# Mutating a minibinder against a Methylobacterium helix-turn-helix regulator

The target was a helix-turn-helix transcriptional regulator from Methylobacterium, or possibly one domain of it. The binding site was a largely nonpolar surface formed by its N-terminal helices and a stretch near its C terminus.

Target sequence: MDIELAARQLEALGNPTRLKVYRALAGAGREGLPVGELQRRVGIPASTLSHHLRRLIETGLAVQERQATTLLSRAVQPAMRSLVAFLAEGCGVD

Starting design, a 78-residue minibinder: SEDPIDIVANLFKRLFRILQLIARGKNEEAKRAFRDYLSLAKEFYESGGEEDEELAELLRSINQSAVELFEEVFEESQ

The two are predicted to dock like this:
């Protein structure tokens, strides 16, 4: 973890709609959610959801995976734990 | 009063700003930004945000890390 990645993750979470997307994925656990269920829980248009989900994926906070006929998205919980730990350790700044 | 999710998103945005200030060596500005962060974090609780247990737990974890960041970077332990 470096400060540039941490900053990108914080910026990605610094959007209310995108934070709602992340929270829905984190609450669903390791099994993740189909995109339709995620859309229903967040209550946003499909194109808007796709945009926010892409931003979370680009920073490593989420992943998307096709399993058979279903596209599943989930939070990368280890990435959030690394961010929290990095902040707690002073961001490597001396 | 503001929606708790909006407050938490703003807290993440402020931490992003604090990290940028630290990286640029602007420690006094970072200290002021951290005080503003704590004031906004208090507003989350005053807005009733604790009723959303998942959001409240996320914020508690981040707030604890933010305090530790402050102590590591700005505390003079000598």
């Amino acid at each position: 973890m470096d400060i540039e990645l941490a900053a990108r993750q914080l910026e990605a979470l610094g959007n209310p709609t995108r934070l709602k997307v992340y929270r829905a994925l984190a609450g669903a656990g390791r099994e993740g959610l189909p995109v339709g269920e995620l859309q229903r829980r967040v209550g946003i248009p499909a194109s808007t959801l796709s945009h926010h989900l892409r931003r979370l994926i680009e920073t490593g906070l989420a992943v998307q995976e096709r399993q058979a006929t279903t596209l599943l998205s989930r939070a990368v919980q280890p990435a959030m734990r690394s961010l929290v730990a990095f902040l707690a350790e002073g961001c490597g700044v001396d | 009063s503001e929606d708790p999710i909006d407050i938490v998103a703003n807290l993440f945005k402020r931490l992003f700003r604090i990290l940028q200030l630290i990286a640029r060596g602007k420690n006094e500005e970072a200290k002021r930004a951290f005080r503003d962060y704590l004031s906004l974090a208090k507003e989350f609780y005053e807005s009733g945000g604790e009723e959303d247990e998942e959001l409240a737990e996320l914020l508690r974890s981040i707030n604890q890390s933010a305090v530790e960041l402050f102590e590591e970077v700005f505390e003079e332990s000598q």

The binder's first helix lay along the target from Ile3 to Lys20, while its third helix met Arg23 and the region from Met80 to Cys91. In each trial, a script mutated the current lead, meaning the best design so far. All structures and binding effects here are computed estimates that only experiments could confirm.

## Trial 1: p.Asn27Tyr

Asn27, in the binder's second helix, had no consistent contact with the target. With tyrosine there, the design outperformed the start in silico and became the current lead. The ring just grazed the target's Val93. A little extra nonpolar cover may have helped, though so light a touch is a thin explanation.

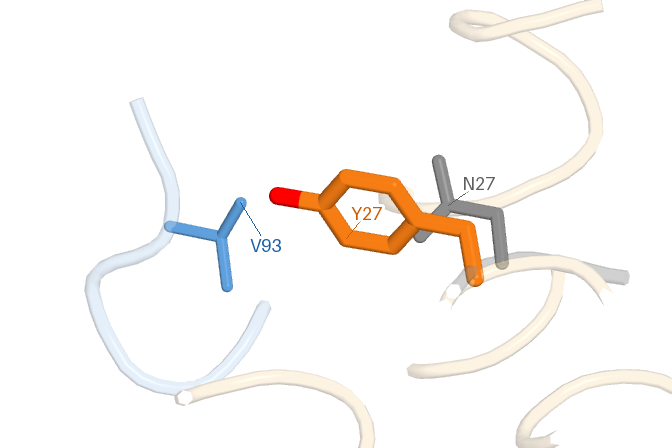
The p.Asn27Tyr site beside target Val93, with the old side chain gray, the new one orange and target residues blue. Each close-up shows one of several predicted models, with close polar atoms joined by dashes; the text goes by what most predictions agree on, which may be fewer bonds.

## Trial 2: p.Phe16Tyr

The binder's Phe16, in the first helix, rested against target Ala7, Leu10 and Glu11. Tyrosine made the design more likely to bind, by the model, and was kept. It touched the same residues. Its hydroxyl may have suited a partly polar spot beside Glu11, although no new hydrogen bond appeared.

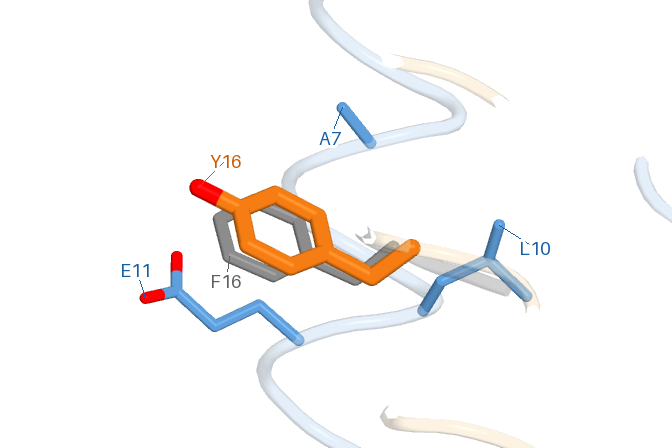
Close-up of p.Phe16Tyr with target Ala7, Leu10 and Glu11.

## Trial 3: p.Ala9Phe and p.Ala23Met

Both mutations fell in the binder's first helix, where Ala9 sat against target Gly14, Asn15 and Pro16, and Ala23 brushed target Ile3. The pair underperformed badly in silico and was dropped. The model could not place the binder reliably. A phenyl ring may have been too bulky for the turn at Gly14, but the methionine could also have been responsible.

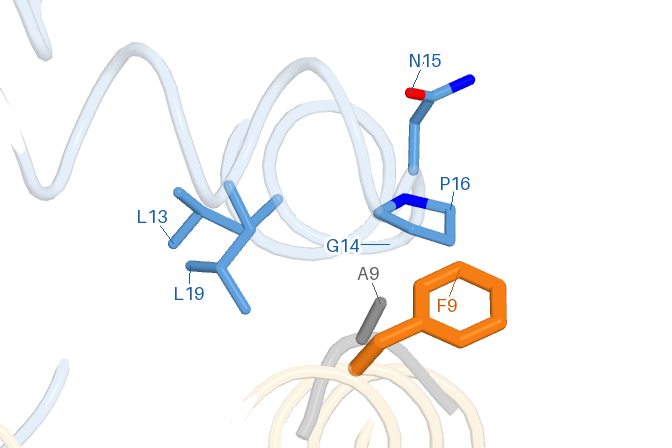
Close-up of p.Ala9Phe with target Leu13, Gly14, Asn15, Pro16 and Leu19.

## Trial 4: p.Glu54Met

Glu54, in the binder's third helix, leaned on the target's Arg23. The methionine variant performed about the same in silico, so the current lead stood. Met54 kept that contact and also reached target Ala26, perhaps trading a favorable charge for nonpolar contact of similar value.

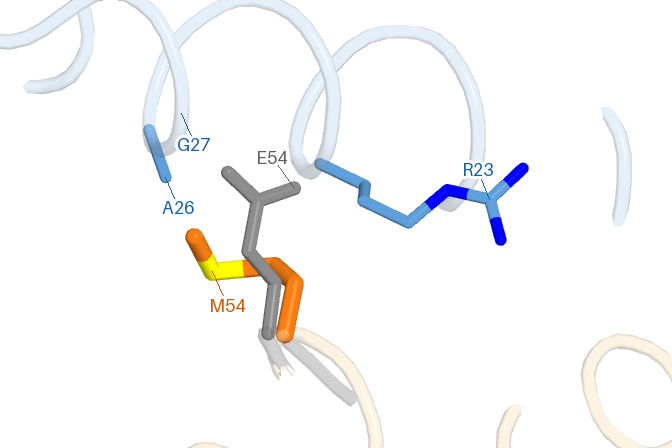
Close-up of p.Glu54Met with target Arg23, Ala26 and Gly27.

## Trial 5: p.Phe12Trp

The binder's Phe12 nestled among target Leu10, Leu13 and Leu19, midway along the first helix. By the model, tryptophan left the design far less likely to bind, and it was rejected. No dependable binding arrangement emerged, suggesting that the larger ring fitted this leucine patch poorly.

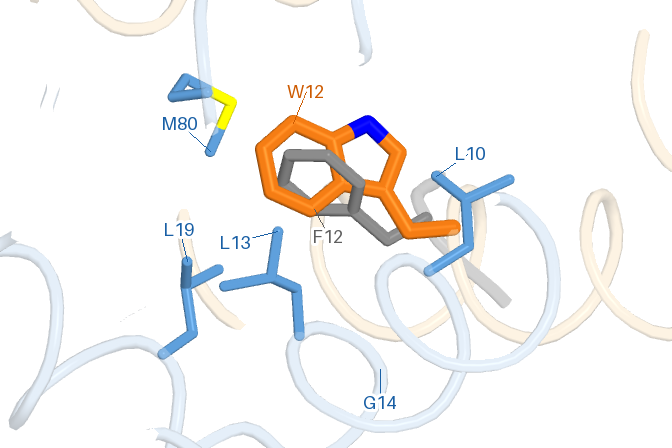
Close-up of p.Phe12Trp with target Leu10, Leu13, Gly14, Leu19 and Met80.

## Trial 6: p.Tyr27Glu

The binder's Tyr27 lightly touched target Val93. With glutamate in its place, the design underperformed in silico, and tyrosine stayed. Glu27 made no lasting contact. Like the original asparagine, this polar side chain probably had little to offer a valine.

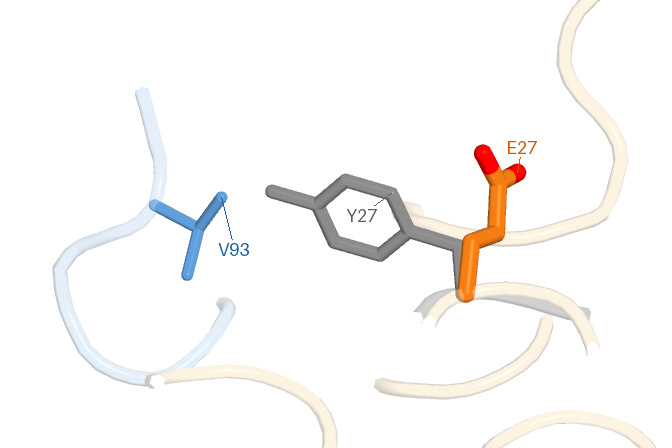
Close-up of p.Tyr27Glu with target Val93.

## Trial 7: p.Ile22Val

Late in the binder's first helix, Ile22 lay against target Cys91 and Val93. Shortening it to valine made the design less likely to bind, by the model, so the current lead held. Val22 lost Cys91 and only skimmed Val93. Binder Ser61 and Ile62 picked up target Val84, but this apparently did not make up for the shorter reach.

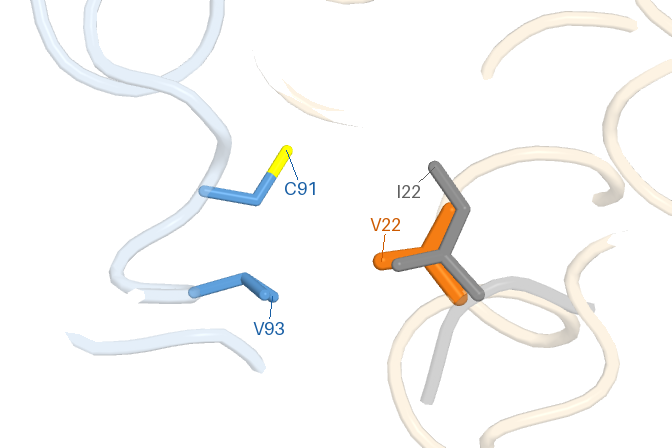
Close-up of p.Ile22Val with target Cys91 and Val93.

## Trial 8: p.Ile5Leu

Near the start of the binder's first helix, Ile5 pressed against target Leu19 and Lys20. Leucine underperformed in silico and was discarded. It kept both partners, and binder Val73 gained target Gly90, so the contacts did not explain the decline. Isoleucine's branching may simply have fitted better.

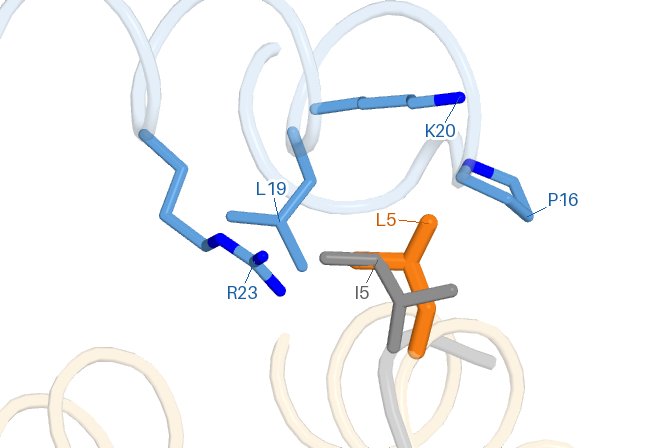
Close-up of p.Ile5Leu with target Pro16, Leu19, Lys20 and Arg23.

## Trial 9: p.Phe12Leu

Here leucine replaced the binder's Phe12, which bridged target Leu10, Leu13 and Leu19. The variant fell far short of the current lead in silico and was set aside. Leu12 still met Leu13 and Leu19 but no longer reached Leu10. Together with the tryptophan result, this suggested that size and shape mattered here as well as hydrophobicity.

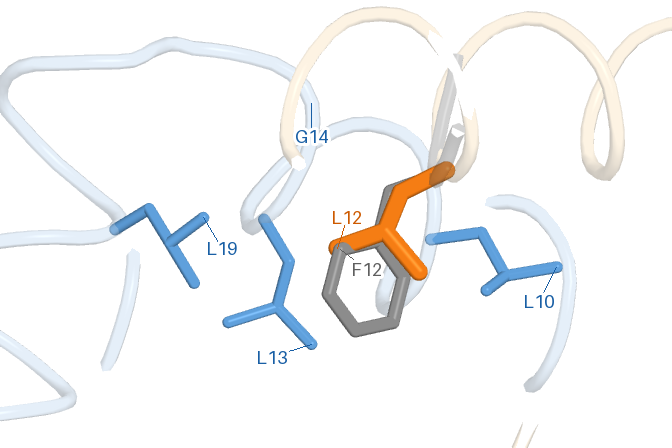
Close-up of p.Phe12Leu with target Leu10, Leu13, Gly14 and Leu19.

## Trial 10: p.Ile5Ala

The binder's Ile5, lying on target Leu19 and Lys20, was trimmed to alanine. The design was much less likely to bind, by the model, and isoleucine remained. Ala5 touched only Lys20. Uncovering Leu19 probably cost more than was gained from a new hydrogen bond between binder Glu72 and the backbone of target Gly90.

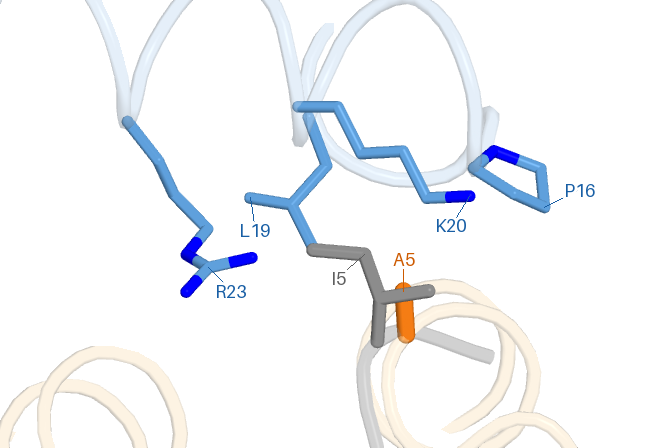
Close-up of p.Ile5Ala with target Pro16, Leu19, Lys20 and Arg23.

## Trial 11: p.Tyr16Ser

The binder's Tyr16 covered target Ala7, Leu10 and Glu11. The serine variant outperformed the current lead in silico and replaced it. Ser16 kept those neighbors and hydrogen-bonded to the backbone of Ala7. Elsewhere, binder Ile22 and Ala23 settled on target Ile3, and binder Leu58 met target Tyr22, while binder Lys13, Leu55 and Glu72 lost their contacts with target Gly14, Arg23 and Gly90, respectively.

Both tyrosine and serine carry a hydroxyl, and the shorter residue may have placed it better while letting the helices settle differently.

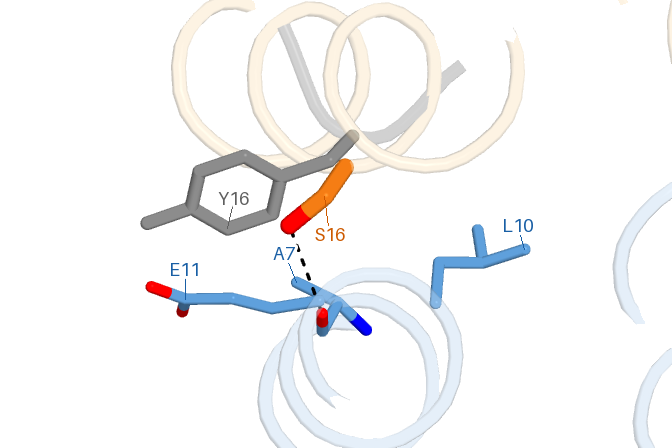
Close-up of p.Tyr16Ser with target Ala7, Leu10 and Glu11.

## Trial 12: p.Asp6Glu

Asp6, in the binder's first helix, touched the target's Pro16. Glutamate left the design about as likely to bind, by the model, and was not adopted. The proline contact persisted, while binder Ile62 slipped off target Leu10 and Met80 at no evident cost.

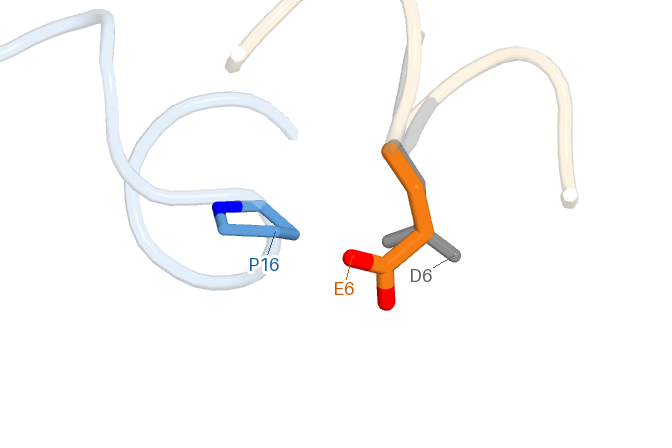
Close-up of p.Asp6Glu with target Pro16.

## Trial 13: p.Asp6Tyr

The same binder aspartate, beside target Pro16, was changed to tyrosine. In silico the variant roughly matched the current lead, which stayed in place. Tyr6 also rested on Pro16. With acidic and aromatic side chains faring alike, this position seemed tolerant.

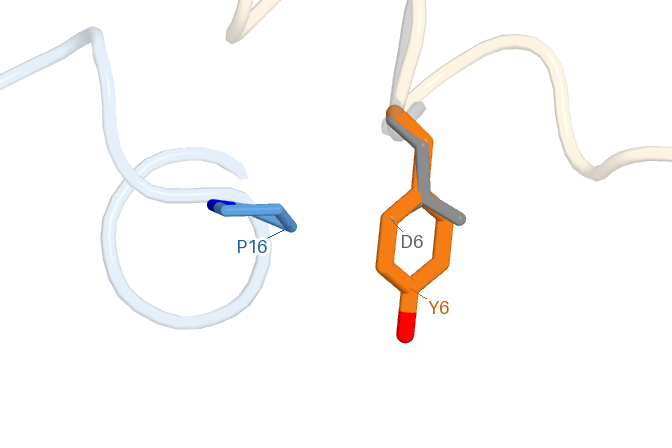
Close-up of p.Asp6Tyr with target Pro16.

## Trial 14: p.Leu19Gly and p.Glu54Asp

The binder's Leu19, in the first helix, reached target Ile3, Ala6, Ala7, Leu10, Leu87 and Cys91, while its Glu54 lay against target Arg23. Together, the mutations made the design far less likely to bind, by the model, and neither was kept. The predicted complex became uncertain. Glycine was the likelier culprit, since it removes a nonpolar side chain and tends to loosen helices, but it was not tested alone.

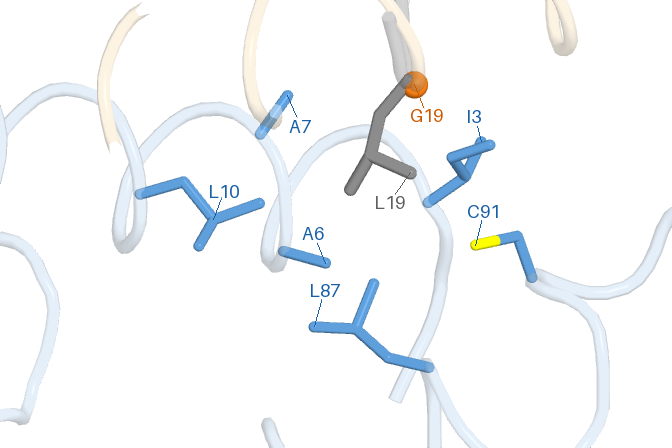
Close-up of p.Leu19Gly with target Ile3, Ala6, Ala7, Leu10, Leu87 and Cys91.

## Trial 15: p.Ile22Leu and p.Ser65Pro

The binder's Ile22 now rested on target Ile3. Its Ser65, in the third helix, hydrogen-bonded to the backbone of target Val84 and touched Val84, Leu87 and Ala88. The double mutant outperformed in silico and became the current lead.

Leu22 grazed target Val93, and Pro65 sat on Leu87 and Ala88 without the hydrogen bond. Binder Glu54 formed a salt bridge with target Arg23, and binder Leu55 returned to that arginine, while binder Leu19 lost target Leu10, Leu87 and Cys91. Proline often bends a helix and may have reseated this one, but neither mutation could be credited alone.

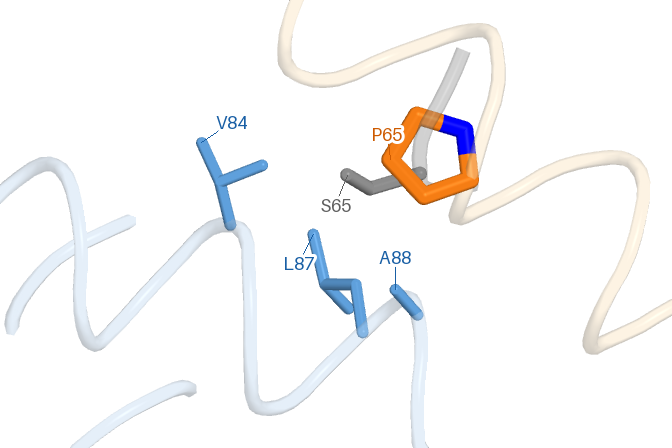
Close-up of p.Ser65Pro with target Val84, Leu87 and Ala88.

## Trial 16: p.Phe12Trp

Tryptophan was tried again in this changed background, where binder Phe12 still contacted target Leu10, Leu13 and Leu19. The variant was less likely to bind, by the model, and phenylalanine stayed. This time Trp12 was modelled against the same leucines, and binder Leu69 gained target Cys91. No lost contact explained the decline, though an awkward fit would agree with the earlier trial.

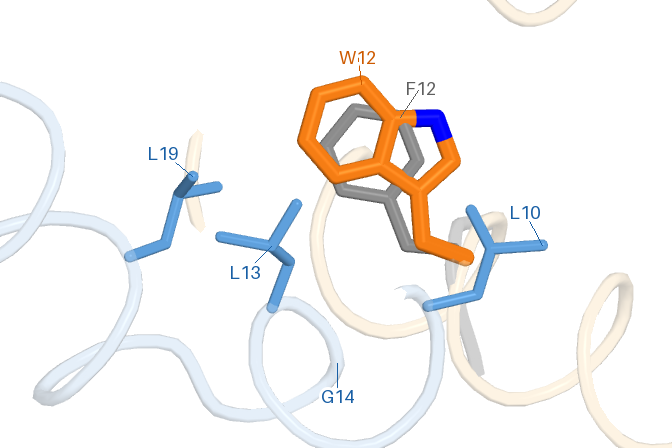
Close-up of p.Phe12Trp with target Leu10, Leu13, Gly14 and Leu19.

## Trial 17: p.Leu19Tyr and p.Leu55Pro

The binder's Leu19 touched target Ile3, Ala6 and Ala7, and its Leu55, in the third helix, lay along target Arg23. This pair underperformed by a wide margin in silico and was rejected.

Tyr19 kept Ile3 but exchanged the alanines for target Leu10 and Leu87, while Pro55 touched target Leu19 and Arg23. Binder Asp52 and Glu54 lost their salt bridges to Arg23, and Glu53 formed one instead. Binder Leu58 also took over target Met80 from Ile62, which moved to Leu87. Either the bulky ring or a proline-distorted helix could have upset the fit.

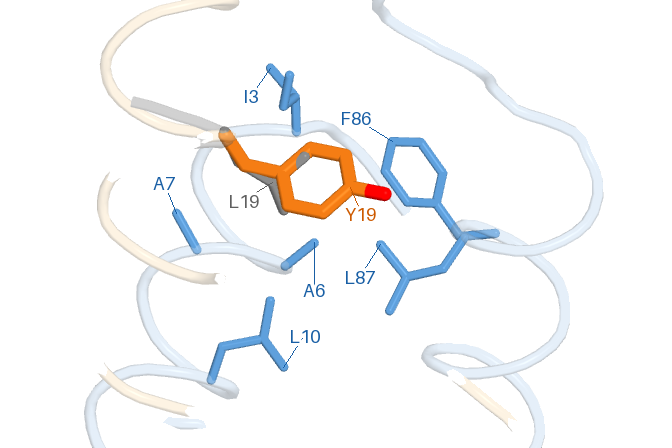
Close-up of p.Leu19Tyr with target Ile3, Ala6, Ala7, Leu10, Phe86 and Leu87.

## Trial 18: p.Ser16Ile and p.Leu55Tyr

The binder's Ser16 hydrogen-bonded to target Ala7 and touched Leu10 and Glu11, while its Leu55 rested on target Arg23. By the model, the double mutant was much less likely to bind, and the current lead was retained. No reliable placement was found. Isoleucine cannot make serine's side-chain hydrogen bond, but crowding by Tyr55 could also have contributed.

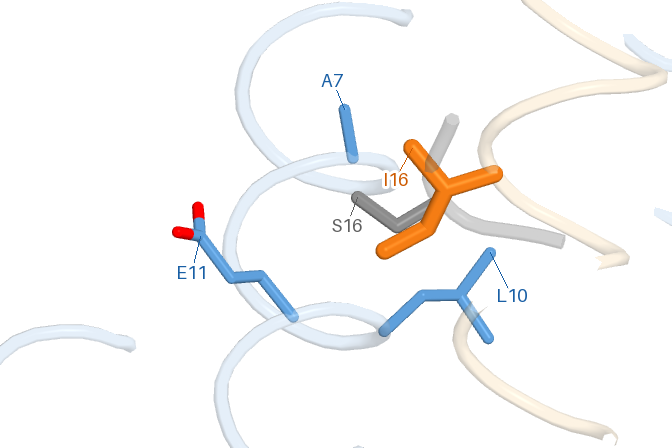
Close-up of p.Ser16Ile with target Ala7, Leu10 and Glu11.

## What this target wants from a binder

The best design came from trial 15 and carried p.Phe16Ser, p.Ile22Leu, p.Asn27Tyr and p.Ser65Pro. It far outperformed the start in silico, with a confidently predicted interface.

Final design: SEDPIDIVANLFKRLSRILQLLARGKYEEAKRAFRDYLSLAKEFYESGGEEDEELAELLRSINQPAVELFEEVFEESQ

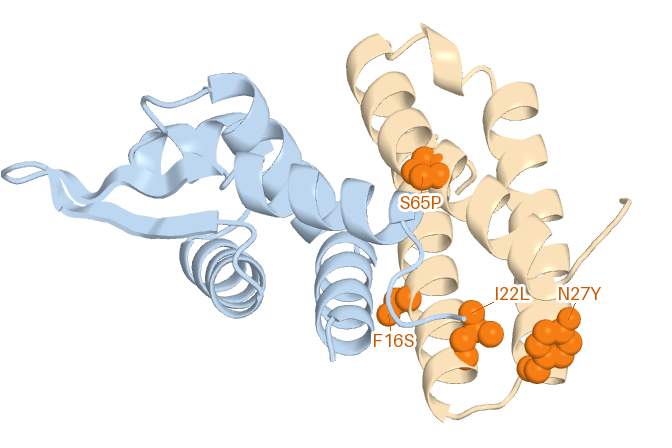
The final complex, with the target pale blue, the binder pale orange and side chains that differ from the start shown as orange spheres.

The predictions favored a closely fitted first helix, with binder Phe12 among target Leu10, Leu13 and Leu19, and binder Ile5 over target Leu19 and Lys20. At binder position 16 they preferred a hydroxyl, especially a serine able to reach the backbone of target Ala7. Keeping binder Ala9 small and Leu19 aliphatic also looked prudent, although that evidence came from paired mutations.

Across the interface, the favored design met target Arg23 with acidic Asp52 and Glu54 and nonpolar Leu55, though methionine served about as well at position 54 in an earlier lead. Toward the target's C terminus, the predictions favored Tyr27 over asparagine or glutamate, and Leu22 with Pro65 as a pair. Binder position 6 looked flexible.

The predictions argued against enlarging or shrinking binder Phe12, replacing Ile5 with leucine or alanine, and shortening position 22 to valine. They also counseled caution with binder Leu19 and Leu55, since every pair of mutations involving either fared far worse in silico.